Mutating an antibody Fv against a putative bacterial endonuclease

The starting design was an antibody Fv modelled against the strands and flanking helices of a putative bacterial endonuclease.

Target sequence: MFTVYVLHCPSYNKIYIGFTSDLESRLKSHNIFASKGWTIKFRPWVLIYTEEYTSKAEAMKREKNFKGAKGRAEIWNMIKLRKDN

Starting design: VH: DVQLQESGPSLVKPSQTLSLTCSVTGDSIRFPMLSWIRKFPGNRLEYMGYVSLKRAKKYNPSLKSRISITRDTSKNQYYLDLNSVTTEDTATYYCANYDLNYWGQGTLVTVSA VL: DIVLTQSPATLSVTPGNSVSLSCRASQSVDIYVHWYQQKSHESPRLLIKYNSQSVSGIPSRFSGSGSGTDFTLSINSVETEDFGMYFCQQGNRVIPTFGGGTKLEIK

Numbering runs sequentially along each chain, and residues without a heavy-chain or light-chain label are the target's. Heavy-chain CDR-H1 and CDR-H2 lay along the strand from L47 to E52, while heavy-chain D99 formed a salt bridge with R82 in the last helix. The light chain covered the loop residue P44 and the helical surface from L23 to I32. All structures and binding effects here are model predictions, and experiments might show otherwise. Each round mutated the best design so far, called the reference.

Round 1. Heavy-chain P32→N in CDR-H1 was paired with heavy-chain L53→P in CDR-H2. The proline had rested against Y49 and M78, and the leucine against Y49. The variant scored far below the reference and could not be placed reliably on the target. Removing one proline and introducing another may have reshaped either loop.

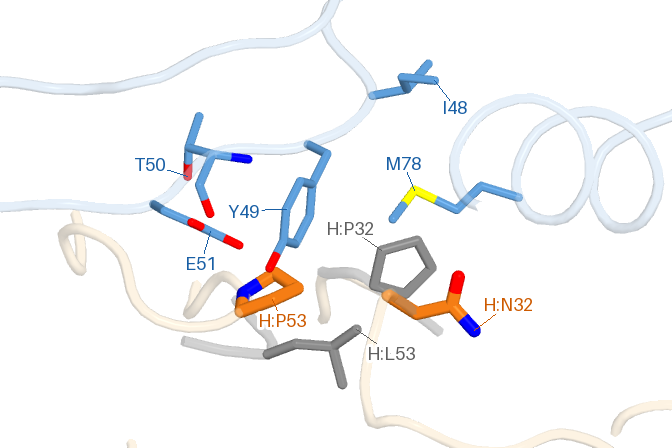
Heavy-chain P32→N and L53→P overlaid on the reference pose near target Y49 and M78, with old side chains gray, new ones orange and target residues blue. Dashes in these pictures mark polar contacts in a single prediction; a bond that most other predictions lack is treated as absent in the text.

Round 2. The mutations were light-chain Y32→I in CDR-L1 and light-chain R93→D in CDR-L3. The tyrosine had touched P44 and hydrogen-bonded to N31 and the W45 backbone; the arginine had made a salt bridge with E24 while lying near the positive K28. This pair scored above the reference and replaced it. The isoleucine met P44 and V46, and light-chain D30 also reached P44. The aspartate sat near the like-charged E24, and light-chain V94 lost its backbone hydrogen bond to that residue. Better packing around P44 or less repulsion from K28 may have outweighed the lost polar contacts.

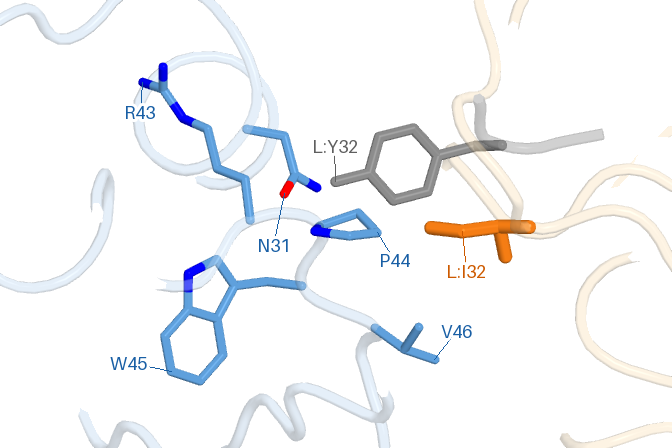
Light-chain Y32→I among target N31, P44, W45 and V46.

Round 3. Heavy-chain Y50→V in CDR-H2 came with light-chain I95→V in CDR-L3. The tyrosine had hydrogen-bonded to T50, whereas the isoleucine only grazed E24. The result scored far below the reference, with no dependable pose. Valine's side chain cannot supply that hydrogen bond, a plausible cause, although neither mutation was tested alone.

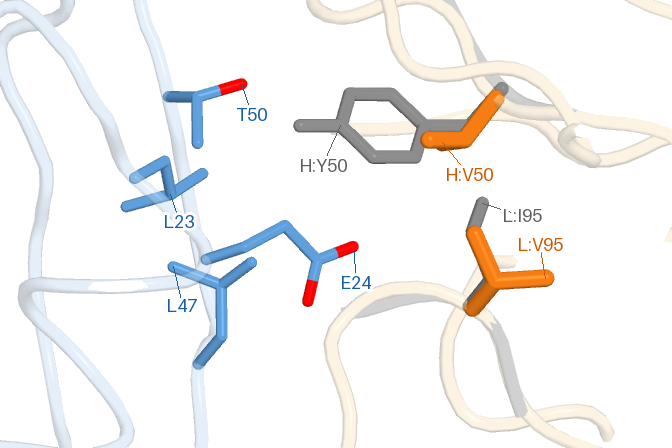
Heavy-chain Y50→V and light-chain I95→V overlaid on the reference pose, with target L23, E24, L47 and T50.

Round 4. Heavy-chain K54→S changed a CDR-H2 lysine that lay against E51, close to the positive R62. It scored far below the reference, and its position on the target became uncertain. The lysine's reach and charge beside E51 may have mattered more than any repulsion from R62.

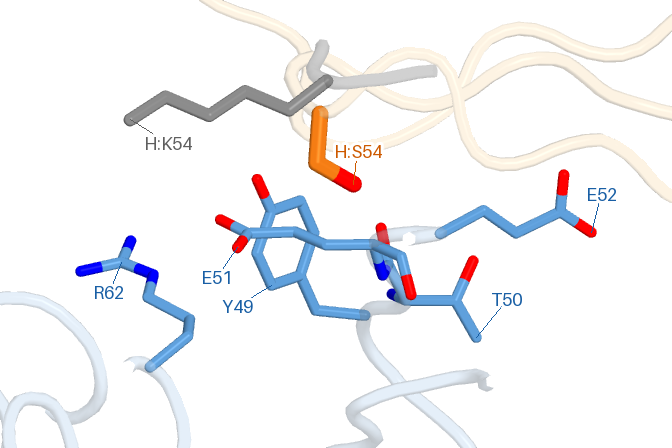
Heavy-chain K54→S laid onto the reference pose beside target E51 and R62.

Round 5. Heavy-chain P32→N was made alone, replacing the proline against Y49 and M78. The design scored far below the reference, and no trustworthy complex emerged. This mutation was therefore damaging without its round 1 partner. Proline probably supplied both a constrained backbone and a nonpolar surface suited to these two residues.

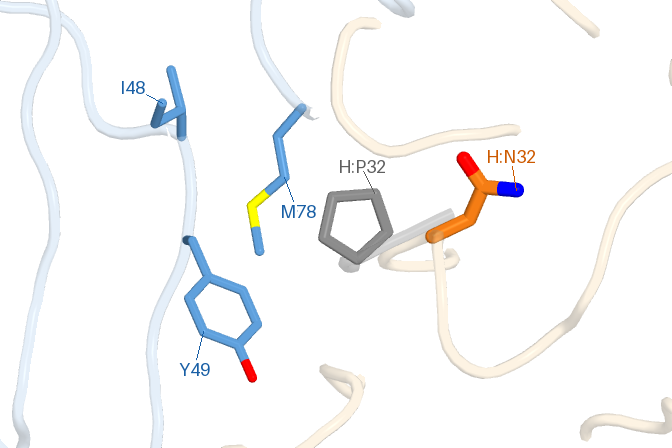
Heavy-chain P32→N laid onto the reference pose near target I48, Y49 and M78.

Round 6. Heavy-chain R55→S in CDR-H2 accompanied light-chain I31→N in CDR-L1. The arginine had brushed E52 and Y53, and the isoleucine S11 and P44. Together they scored far below the reference, leaving the binding arrangement unresolved. Such faint contacts did not explain so large a drop.

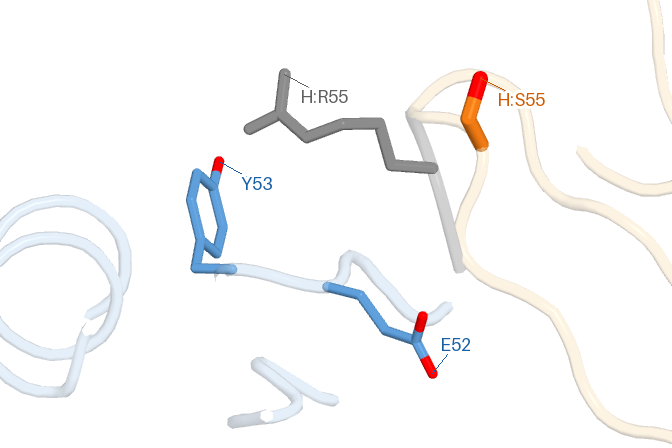
Heavy-chain R55→S overlaid on the reference pose beside target E52 and Y53.

Round 7. Two CDR-H2 positions changed, through heavy-chain Y50→H and K54→Y. The original tyrosine had hydrogen-bonded to T50, and the lysine had lain against E51 near R62. The combination scored far below the reference and lacked a reliable pose. Histidine may have been too short to reach T50, and the new tyrosine offered E51 no positive charge, but their effects could not be separated.

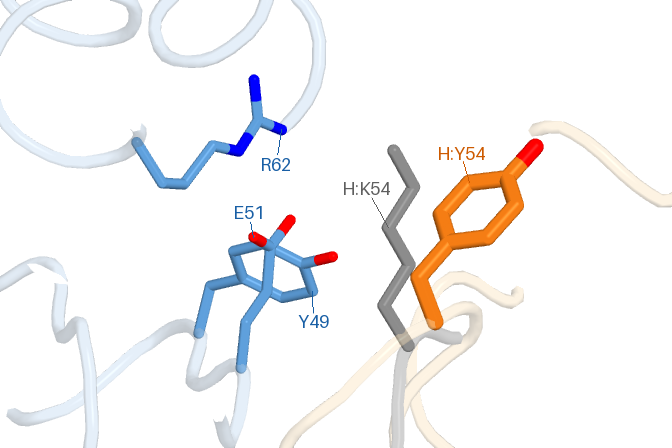
Heavy-chain K54→Y laid onto the reference pose with target Y49, E51 and R62.

Round 8. Heavy-chain D99→Q replaced the CDR-H3 aspartate that lay against R82 and formed a salt bridge with it. The glutamine variant scored far below the reference, and its placement was doubtful. A neutral amide cannot form a salt bridge, which suggested that this charge pair anchored the loop to the helix.

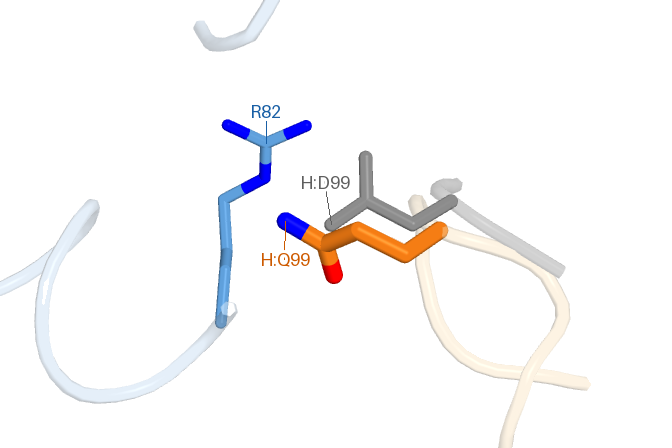
Heavy-chain D99→Q overlaid on the reference pose next to target R82.

Round 9. Heavy-chain I29→M in CDR-H1 was combined with light-chain D93→S. The isoleucine had touched L81, and the aspartate had sat near the negative E24. Scoring above the reference, this design was carried forward. The methionine settled against M78, the serine lightly touched E24 and L27, and light-chain V94 regained its backbone hydrogen bond to E24. Removing charge repulsion probably helped, though the new methionine packing may also have contributed.

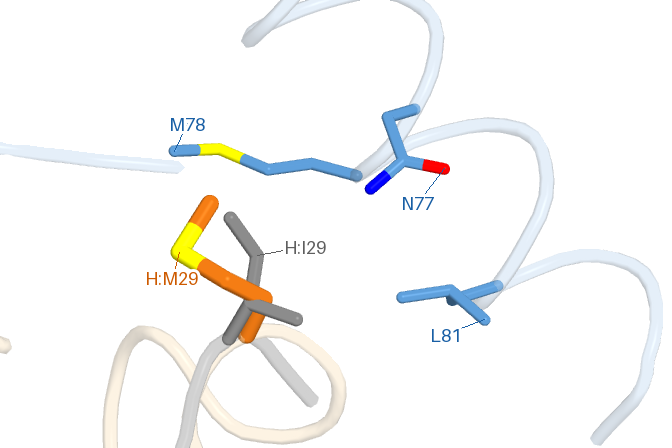
Heavy-chain I29→M beside target N77, M78 and L81.

Round 10. Light-chain N92→A replaced a CDR-L3 asparagine that hydrogen-bonded to N31. The variant scored above the reference and took its place. Alanine made only glancing contact with target L27, K28 and I32, so new contacts did not explain the gain. A small side chain may have fitted this helix more easily, with no amide to strip of water.

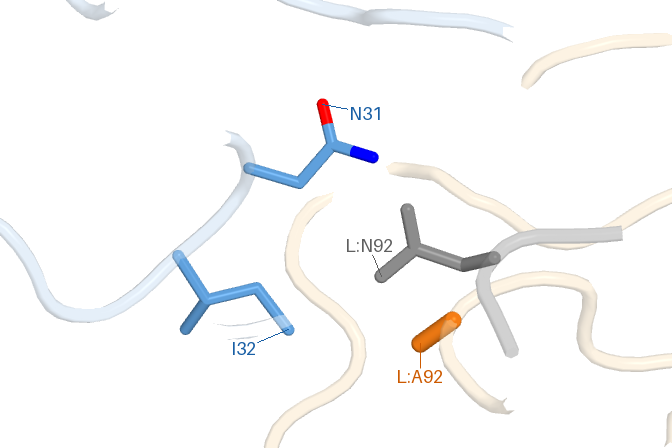
Light-chain N92→A near target N31 and I32.

Round 11. Heavy-chain R30→A in CDR-H1 was made with heavy-chain L53→D. The arginine had lain along L81 and D84, hydrogen-bonding to N85 and the D84 backbone; the leucine had just reached Y49. The pair scored below the reference. Alanine only skimmed L81, R82 and K83. The aspartate pressed against Y49, but heavy-chain M29, M33 and S52 each lost some packing. Losing the arginine's hydrogen bonds was a likely cost, though not isolated here.

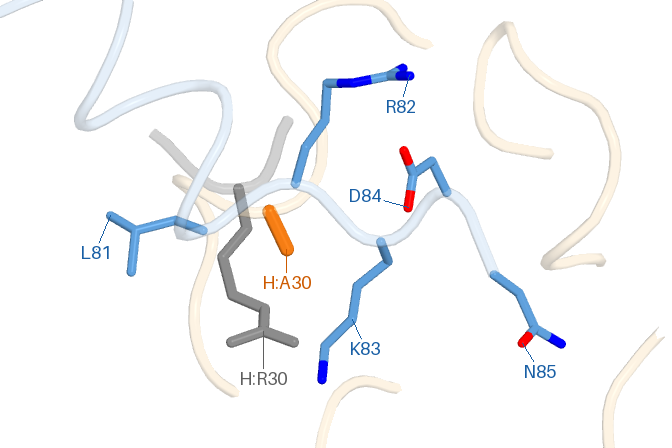
Heavy-chain R30→A beside target residues L81 to N85.

Round 12. Heavy-chain P32→N was paired with heavy-chain A56→S in CDR-H2. The proline had contacted Y49 and M78, and the alanine T50, E51 and E52. This variant scored far below the reference. Both new residues kept those contacts, the serine added a hydrogen bond to T50, and heavy-chain K58 gained a salt bridge with E52. However, heavy-chain M29 lost its packing against M78 and heavy-chain R30 its bond to N85. Given round 5, a disturbed CDR-H1 seemed the likelier cause, and the serine's own effect remained unknown.

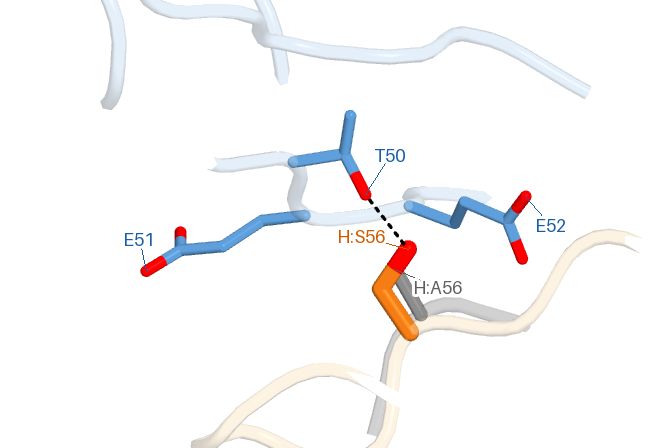
Heavy-chain A56→S along target T50, E51 and E52.

Round 13. Heavy-chain K57→Y in CDR-H2 came with light-chain A92→E. The lysine had grazed E52, and the alanine target L27, K28 and I32. The design scored below the reference. Tyrosine stayed at the edge of E52, while glutamate packed against target K28 and I32. The drop fitted a preference for a small residue at light-chain 92, but losing a positive charge near E52 could also have mattered.

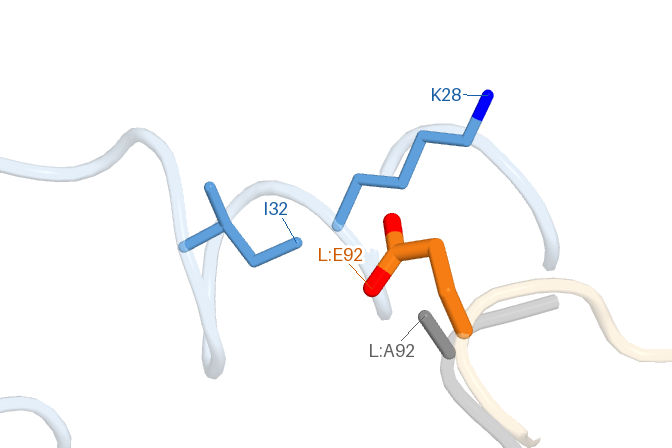
Light-chain A92→E next to target K28 and I32.

Round 14. Heavy-chain R30→L replaced the arginine that touched L81 and hydrogen-bonded to N85 and the D84 backbone. Leucine scored below the reference. It kept the L81 contact but made neither hydrogen bond, and heavy-chain P32 lost its packing against Y49, although heavy-chain N101 gained a bond to N85. Together with round 11, this suggested that the target's C-terminal end favored a long hydrogen-bond donor.

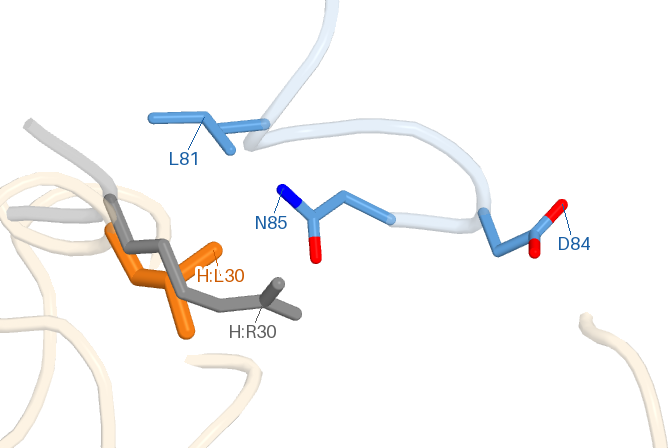
Heavy-chain R30→L with target L81, D84 and N85.

Round 15. Light-chain I31→W enlarged a CDR-L1 residue that rested on P44. The mutation scored below the reference. Tryptophan still lay against P44 but found no new partner, so its bulk may have been awkward to accommodate without adding useful contact.

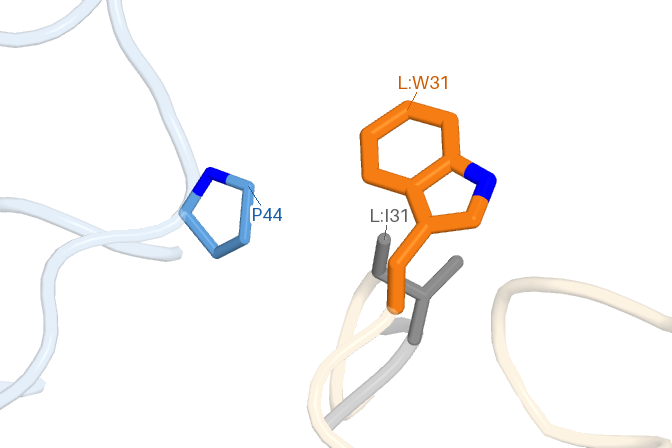
Light-chain I31→W beside target P44.

Round 16. Heavy-chain M29→W replaced the methionine lying against M78. The variant scored about level with the reference, and methionine was kept. Tryptophan reached Y49 as well as M78. The site apparently had room for a larger nonpolar group, but the added contact brought no clear predicted benefit.

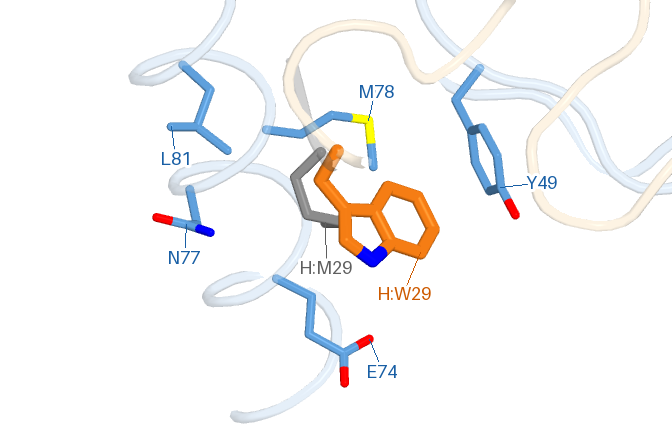
Heavy-chain M29→W among target Y49, N77, M78 and L81.

Round 17. Light-chain I31→W was combined with light-chain S93→H. The isoleucine had rested on P44, and in this reference the serine hydrogen-bonded to E24. The two mutations scored below the reference. Tryptophan contacted R43 and P44, while histidine kept the hydrogen bond and packed against E24 and K28. These added contacts did not explain the decline. The tryptophan had already been unfavorable alone, so histidine's contribution stayed uncertain.

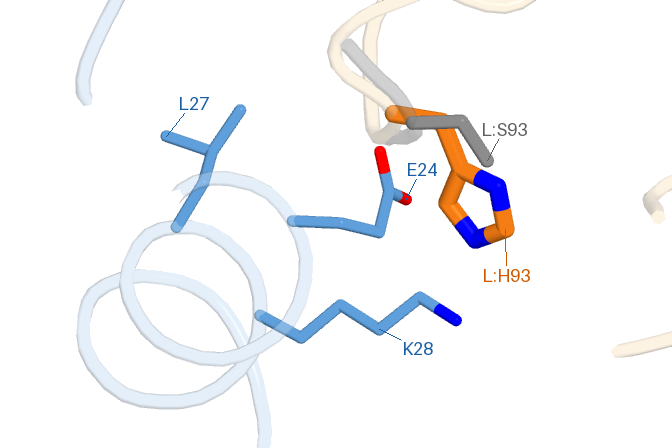
Light-chain S93→H near target E24, L27 and K28.

The best design overall came from round 10. It carried heavy-chain I29→M and light-chain Y32→I, N92→A and R93→S, the last by way of aspartate. It scored far above the starting design, and its interface was predicted with confidence.

Final design: VH: DVQLQESGPSLVKPSQTLSLTCSVTGDSMRFPMLSWIRKFPGNRLEYMGYVSLKRAKKYNPSLKSRISITRDTSKNQYYLDLNSVTTEDTATYYCANYDLNYWGQGTLVTVSA VL: DIVLTQSPATLSVTPGNSVSLSCRASQSVDIIVHWYQQKSHESPRLLIKYNSQSVSGIPSRFSGSGSGTDFTLSINSVETEDFGMYFCQQGASVIPTFGGGTKLEIK

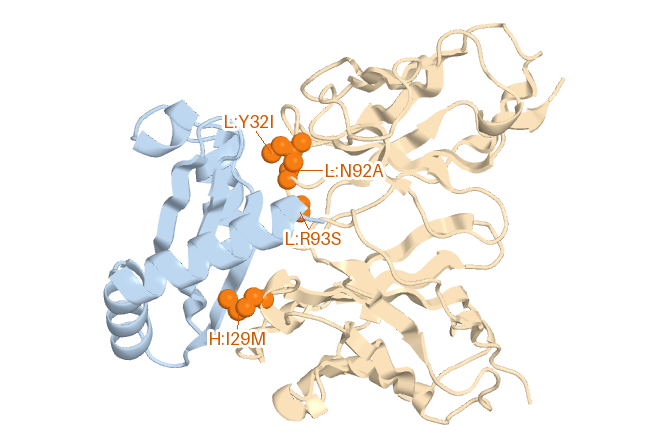
The whole final complex, with the target pale blue, the binder pale orange and side chains that differ from the start as orange spheres.

For this target, the predictions favored a heavy chain that followed the L47 to E52 strand, with nonpolar packing from heavy-chain P32, M33, A56 and Y98 and hydrogen bonds to T50 from heavy-chain Y50 and S52. Single mutations most clearly supported keeping heavy-chain P32 against Y49 and M78, the long, positive heavy-chain K54 by E51, and the acidic heavy-chain D99 opposite R82. Heavy-chain R30 was also preferred as a hydrogen-bond donor to D84 and N85, while heavy-chain position 29 accepted methionine or tryptophan against M78.

On the light chain, the predictions favored moderate nonpolar side chains at positions 31 and 32, near target P44 and N31. Against the E24 helix they favored small, neutral ones: alanine at light-chain 92 and serine at light-chain 93, beside the backbone hydrogen bond from light-chain V94. The choices at light-chain 32 and 93 rested on paired mutations and were less certain. The changes to avoid were replacing the CDR-H1 proline, neutralizing the heavy chain's charged contacts, putting tryptophan against P44 and, probably, placing an acid beside E24.